# Shaping a nanobody against a Cronobacter secreted protein

An arginine projects from a helix of the target, a secreted protein from Cronobacter, into a cluster of aromatic and leucine side chains on the nanobody. Beside that helix, the nanobody's CDR3 loop pairs backbone to backbone with a target strand. All structures and outcomes here are computed, and none was measured in an experiment.

Target sequence: MKKRHALLLYVSLFMSLPAFASSDESWQTLVADLNRACLSEAGMTEVQTSKPVLFPDETGKVALLLKGRMAKVKQKVSLMCLYDKAKKKAYVSEYQW

Starting nanobody: EVQLVESGGGVVQPGGSLRLSCAASGFTFSIFEMYWYRQAAGIERELIASILRNGSKTYVDSVKGRFTISRDNSENTMYLQMNSLRAEDTGLYYCAALKSRENEDYTINFFYWGQGTLVTVSS

Folding the sequences together gives this model.
């Protein structure tokens, strides 16, 4: 009953796996880039961030929520960071919930 | 206290080479993701190279093949070897460090900057 299915594995893997599937290294790289870009843009040095907020790959975006203190003030703020994966550029905005 | 100190900048002719160093103190270097940024006059600081704690390296297209990032965890030092330098490589070069600690609900991040070292490429 066991047959030669190695060829089918090659085709099935390419057809059934989404283009965004990643290894632990690829995921770790994305998360590191996301945190780096968002923190550098926000001007924070020590901050709590959410887990990454994922969007469909066609958007090219990932979001991150930040809670912390701005480098120049003691008040805590909440920021939303939108990260563009292609440009490797982050944009931040203050939010209230 | 966490400190990052860049060195190795200077004046060099086009086509020349420089090696930058980033010496770290006050933390366990091996658990940080490390970065080189540069800032040219009139432009925002831009990421140019990264080296993660797992050894993974990335470069922006404008420096690929010319710049090499490396780290020596036993010396708490990161390097940037810059070859085939061009006028557009002129700028202030900063190292940066990120540590992230995850728990069930959120991530605690520590992000630090160096002071910068000046690289001037001119004939």
């Amino acid at each position: 009953m066991k047959k030669r299915h190695a060829l089918l594995l090659y085709v099935s893997l390419f057809m059934s796996l989404p283009a965004f599937a990643s290894s632990d290294e690829s995921w770790q790289t994305l998360v590191a880039d996301l945190n780096r870009a968002c923190l550098s843009e926000a001007g924070m040095t020590e901050v709590q961030t959410s887990k990454p907020v994922l969007f469909p790959d066609e958007t090219g975006k990932v979001a991150l929520l930040l809670k912390g203190r701005m480098a120049k003030v003691k008040q805590k703020v909440s920021l939303m960071c939108l990260y563009d994966k292609a440009k490797k550029k982050a944009y931040v905005s203050e939010y209230q919930w | 206290e966490v400190q990052l100190v860049e060195s190795g900048g200077g004046v060099v002719q086009p086509g020349g080479s420089l090696r930058l160093s980033c010496a770290a103190s006050g933390f366990t270097f091996s658990i940080f993701e490390m970065y080189w940024y540069r800032q040219a006059a009139g432009i925002e600081r831009e990421l140019i190279a990264s080296i993660l704690r797992n050894g993974s390296k990335t470069y922006v297209d404008s420096v690929k093949g010319r710049f090499t990032i490396s780290r020596d965890n036993s010396e708490n030092t990161m390097y940037l070897q810059m070859n085939s330098l061009r006028a557009e490589d002129t700028g202030l070069y900063y190292c940066a460090a990120l540590k992230s600690r995850e728990n069930e609900d959120y991530t605690i991040n520590f992000f630090y900057w160096g002071q910068g070292t000046l690289v001037t490429v001119s004939s």

The arginine is target R36, and the backbone pairing runs from target T45 to T49. Numbering is sequential along each chain and follows no antibody scheme. Every substitution is in the binder, and each variant is built on and compared with the best design so far.

## Design 1: N54Y and D105Y

Together, N54Y and D105Y are computed to be strongly unfavorable. Binder N54, in CDR2, only grazes target E25 and Q28, as CDR3's D105 does target K51. The variant has no reliable pose. Bulky rings may fit these polar margins poorly, but neither is tested alone.

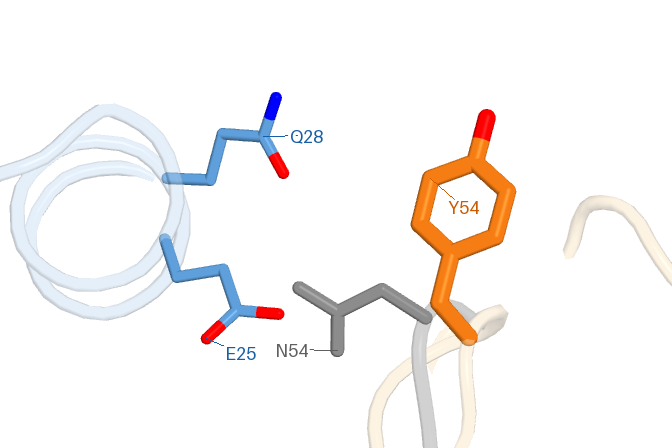
N54Y laid onto the earlier pose, with the old side chain gray, the new one orange, and target E25 and Q28 blue. In every panel, a dashed line is a polar contact in that particular model; some don't hold up in repeat predictions, and the text doesn't count them.

## Design 2: Y106D

Y106D is predicted to be harmless but no improvement, so the starting design stays. The CDR3 tyrosine rests against target Q48, and aspartate keeps that contact while adding a hydrogen bond. The new bond may simply offset the loss of the ring's surface.

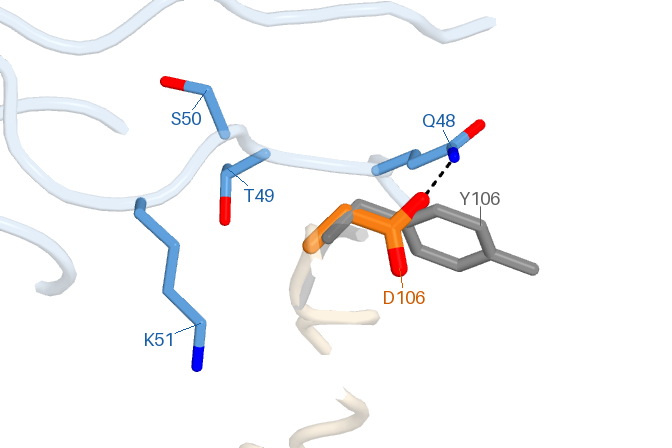
Y106D beside target Q48, T49, S50 and K51.

## Design 3: Y35R and E102R

Y35R with E102R is expected to hurt badly. Binder Y35, in CDR1, lies against target R36, while CDR3's E102 forms a salt bridge with target K51. The variant cannot be placed confidently. Each new arginine would face a positive charge, making repulsion a plausible cause.

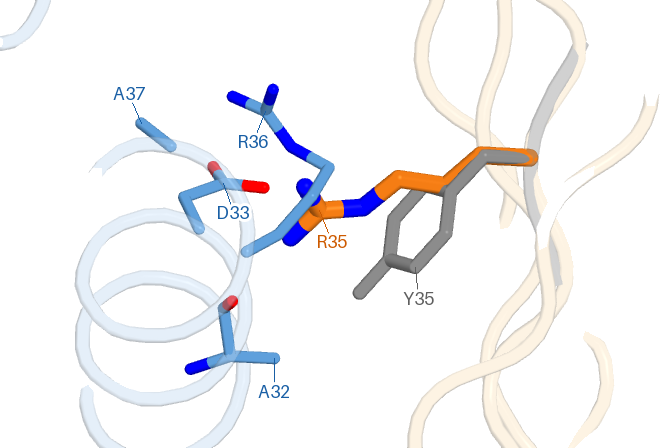
Y35R laid onto the earlier pose, near target A32, D33, R36 and A37.

## Design 4: L98W and F110L

With L98W and F110L in CDR3, the design outperforms the start in silico, and both substitutions are carried forward. Binder L98 touches target N35 and R36, and tryptophan extends that reach to A32 and L39. Binder L110 meets target E46 as the phenylalanine did. Elsewhere, binder Y37 gains target S40 and binder Y112 gains target T45, while binder L52 loses its contacts. Either substitution could account for the gain.

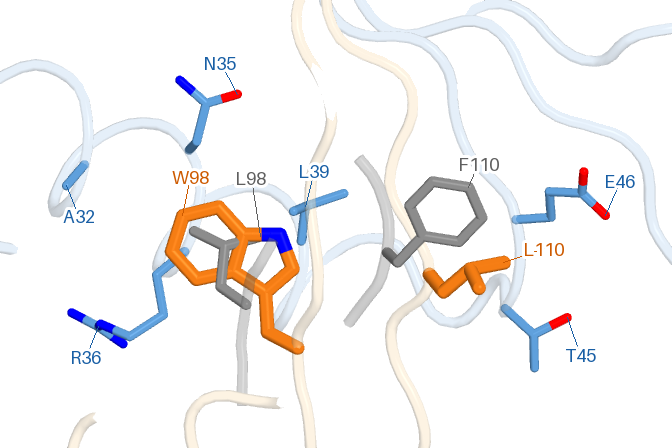
L98W and F110L with target A32, N35, R36, L39, T45 and E46.

## Design 5: D105L and L110M

D105L plus L110M is predicted to be very harmful. Beforehand, binder D105 brushes target K51 and binder L110 sits against target E46; afterward, no dependable complex emerges. Losing a negative charge near the lysine could matter, as could methionine's greater flexibility.

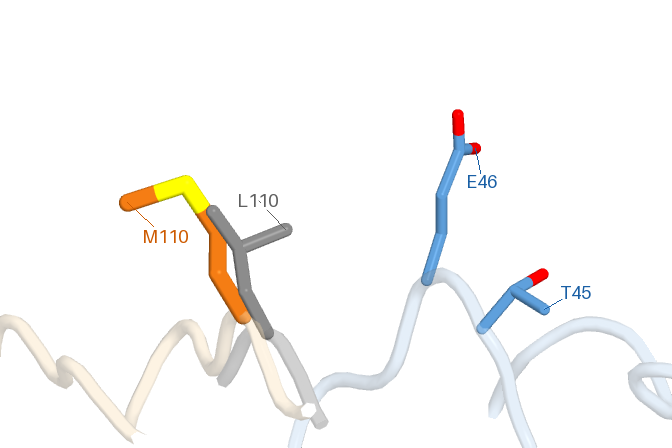
L110M next to target T45 and E46.

## Design 6: K57T

The K57T variant underperforms in silico and is set aside. Neither lysine nor threonine at this CDR2 position touches the target consistently, so the contacts do not explain the result.

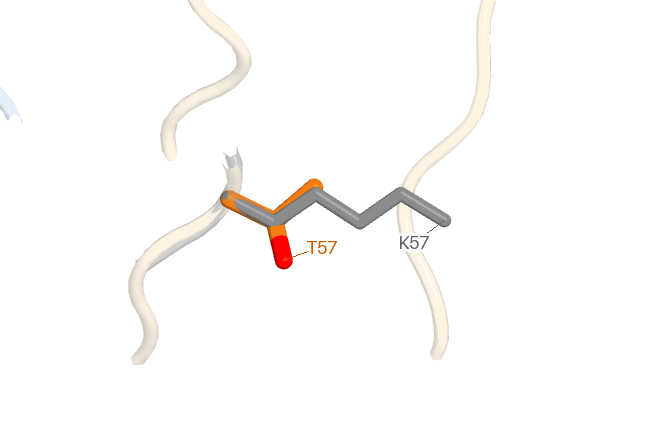
K57T, with the old binder laid onto the new pose and no target residue close enough to draw.

## Design 7: Y106N and Y112S

Combining Y106N and Y112S is computed to be highly unfavorable. These CDR3 tyrosines cover target Q48 and T45, respectively, and without them the binder's placement is uncertain. Since aspartate is tolerated at 106 in design 2, suspicion leans toward Y112S, though it is not isolated.

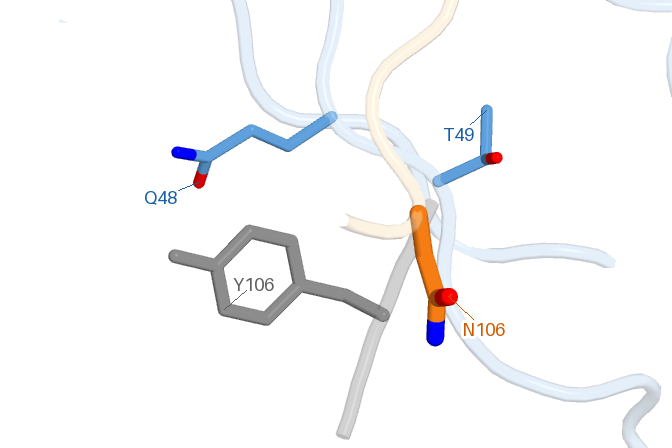
Y106N laid onto the earlier pose, beside target Q48 and T49.

## Design 8: Y106R and L110F

The design carrying Y106R and L110F underperforms by a wide margin in silico. The original side chains contact target Q48 and E46, respectively, and the variant yields no trustworthy pose. Restoring phenylalanine may undo a benefit of design 4, but the start accommodates it, so the arginine or the combination probably contributes.

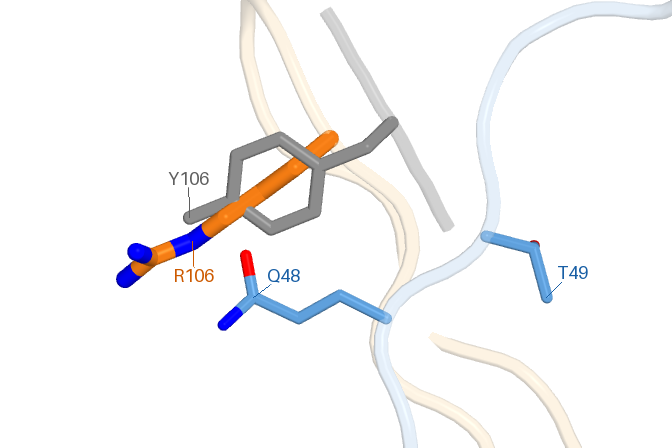
Y106R near target Q48 and T49.

## Design 9: K99S and I108L

K99S and I108L together are expected to help, and both join the best design so far. In CDR3, position 99 has no lasting target contact before or after, and either side chain at 108 only skims target V47 and Q48. The contacts offer no explanation, although an effect on the loop's own shape is possible.

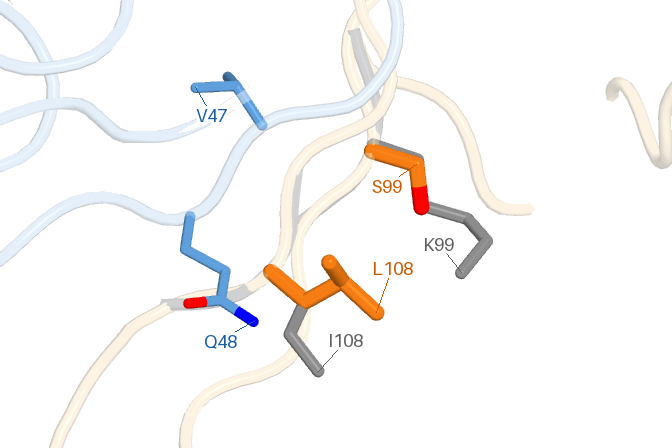
I108L and K99S, with target V47 and Q48.

## Design 10: N109P

N109P is predicted to be severely harmful. Binder N109 nestles against target L39, pairs its backbone with target V47, and hydrogen-bonds through its side chain to the V47 backbone and target T49. Proline lacks both a backbone NH and a side-chain amide, which probably explains why no convincing pose remains.

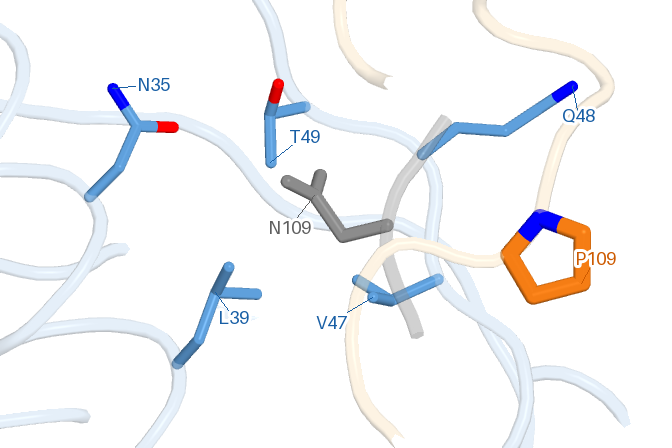
N109P among target N35, L39, V47, Q48 and T49.

## Design 11: W98Y

W98Y is expected to hurt greatly. The binder's tryptophan spans target A32, N35, R36 and L39, whereas tyrosine leaves the complex poorly defined. An aromatic ring alone seems insufficient here, and the hydroxyl may be hard to bury against the helix.

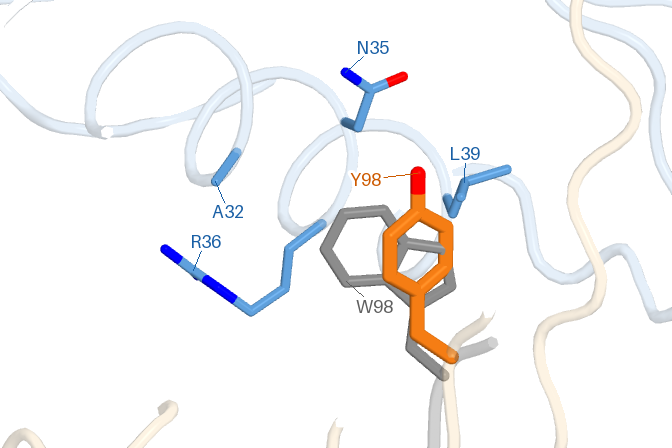
W98Y facing target A32, N35, R36 and L39.

## Design 12: W98L

W98L is computed to be favorable and is kept. Leucine gives up target A32 and N35 but retains R36 and L39, and binder N109 gains a hydrogen bond to target N35. A compact nonpolar side chain may leave room for that bond. This return to the starting residue hints that F110L drives the gain in design 4, although positions 99 and 108 have changed in between.

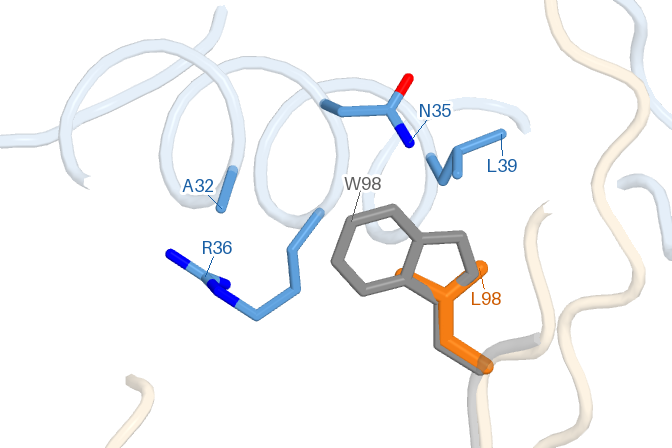
W98L facing target A32, N35, R36 and L39.

## Design 13: T107A and L110I

With T107A and L110I, the variant underperforms markedly in silico. Binder A107 preserves the backbone hydrogen bond to target T49, but binder I110 only grazes target L39, T45 and E46, where leucine rested firmly on E46. Binder N109 also loses its side-chain bond to target V47. Either the missing hydroxyl or isoleucine's branching near the backbone might unsettle the pairing.

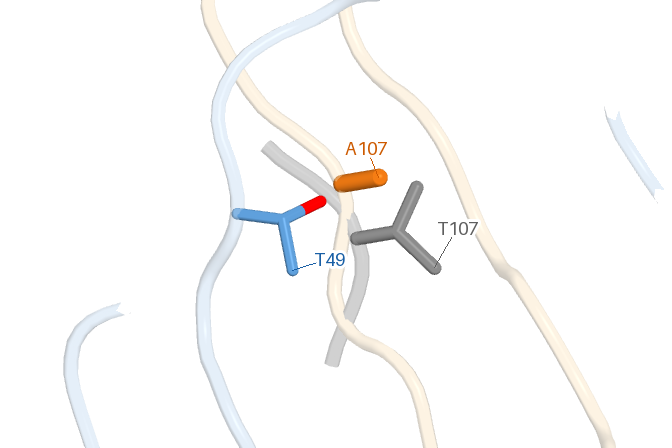
T107A opposite target T49.

## Design 14: K57T

On the current background, K57T is computed to be neutral and is not adopted. Position 57 still makes no stable target contact, though binder L108 now settles against target Q48. The difference from design 6 suggests dependence on context, or variability in the prediction.

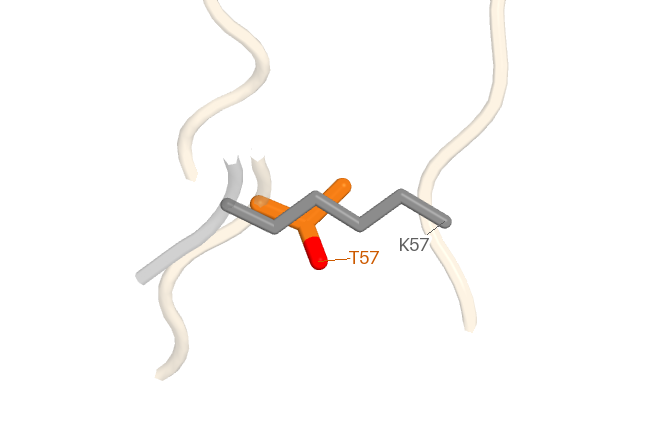
K57T, with no target residue near enough to be shown.

## Design 15: T107V

T107V is predicted to be very harmful. Valine keeps the backbone bond to target T49 and adds contact with target K51. However, binder N109 loses its bond to target N35, and binder Y37 and L98 lose target S40 and L39, respectively. Because valine is nearly threonine's shape, the hydroxyl appears important, a reading that also fits design 13.

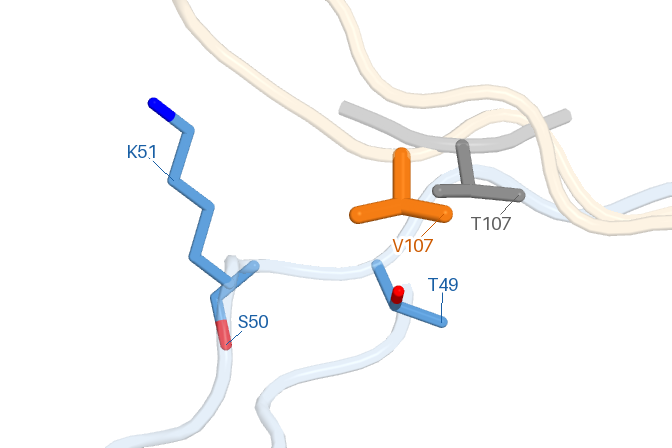
T107V alongside target T49, S50 and K51.

## Design 16: N109Q

N109Q is expected to hurt. Glutamine retains the hydrogen bonds to target N35 and T49 and the backbone pairing with V47, and it packs more broadly. Yet the side-chain bond to the V47 backbone disappears, and binder Y37 and L98 again lose helix contacts. The extra methylene probably makes the side chain too long for this niche.

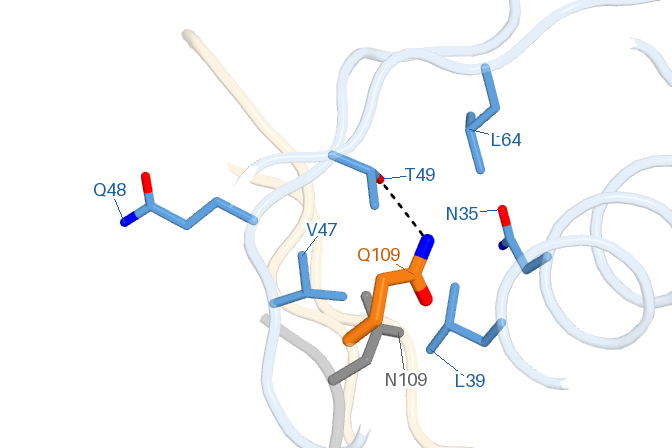
N109Q among target N35, L39, V47, Q48, T49 and L64.

## Design 17: Y106F and L108T

Y106F with L108T is predicted to make little difference, and neither is retained. Binder F106 leans on target Q48 as tyrosine does, while binder T108, like leucine, makes only glancing contact with the strand. The tyrosine hydroxyl seems dispensable.

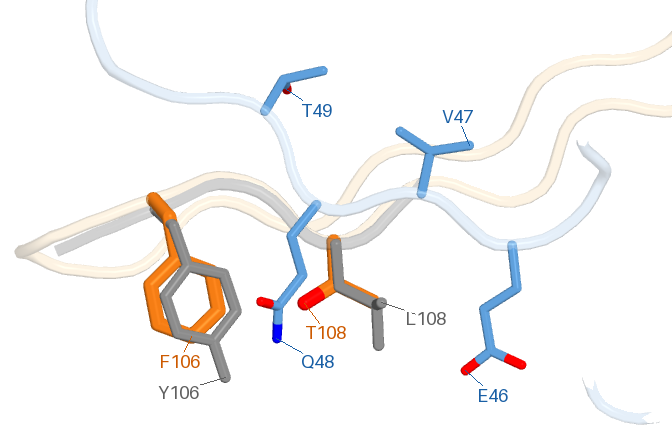
Y106F and L108T along target E46, V47, Q48 and T49.

## Design 18: Y35F and Y106W

Pairing Y35F with Y106W is computed to be strongly unfavorable. The new rings still meet target R36 and Q48, respectively, but the binder's framework residue E44 now lies near the like-charged target E41. That repulsion, the lost hydroxyl at 35 or the bulk at 106 could contribute; the contacts do not settle which.

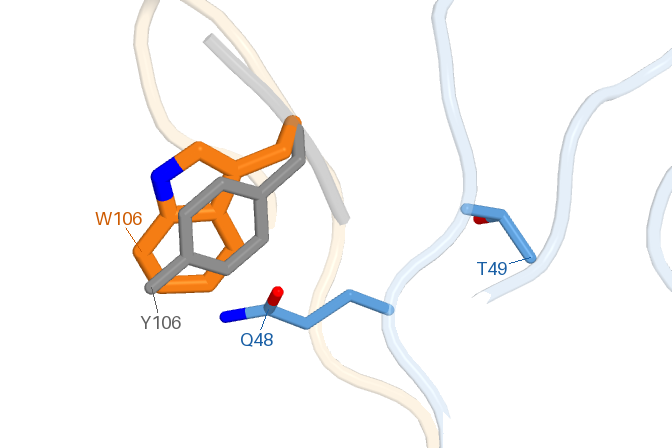
Y106W beside target Q48 and T49.

## The resulting nanobody

Design 12 is the best overall. It differs from the start by K99S, I108L and F110L, far outperforms it in silico, and has a confidently predicted interface.

Final sequence: EVQLVESGGGVVQPGGSLRLSCAASGFTFSIFEMYWYRQAAGIERELIASILRNGSKTYVDSVKGRFTISRDNSENTMYLQMNSLRAEDTGLYYCAALSSRENEDYTLNLFYWGQGTLVTVSS

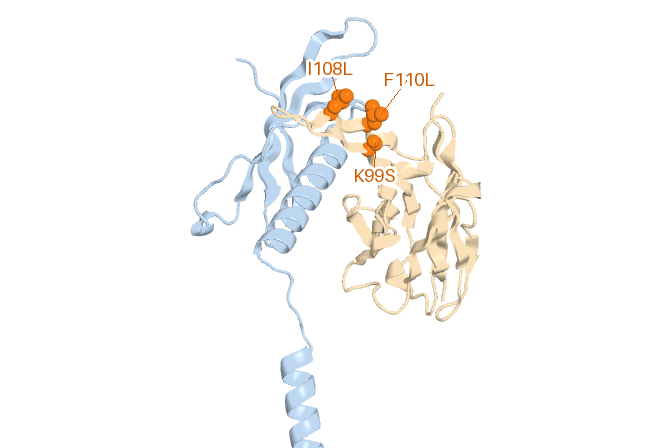
The final complex, with the target pale blue, the binder pale orange, and side chains that differ from the start as orange spheres.

## What this target wants from a binder

The predictions favor a CDR3 whose positions 107, 109 and 111 pair with the backbone of target T49, V47 and T45. They prefer threonine at 107 and asparagine at 109, whose short amide links the target's helix and strand.

Along the helix, binder Y35, Y37, L47 and L98 surround target R36, while binder F111 and W113 cover the patch around target L39 and S40. Leucine is favored over tryptophan at 98, and tyrosine fares worst. Binder E44 adds a salt bridge to target K89. Positions 37, 44, 47, 111 and 113 are never varied, so their roles rest on modelled contacts alone.

Leucine at 110 and tyrosine at 35 and 112 look worth keeping, though that evidence comes from paired substitutions. Binder positions 106 and 108 tolerate some variety. The predictions argue against proline or a longer amide at 109, removing the hydroxyl at 107 and, more tentatively, placing positive charges opposite target R36 and K51.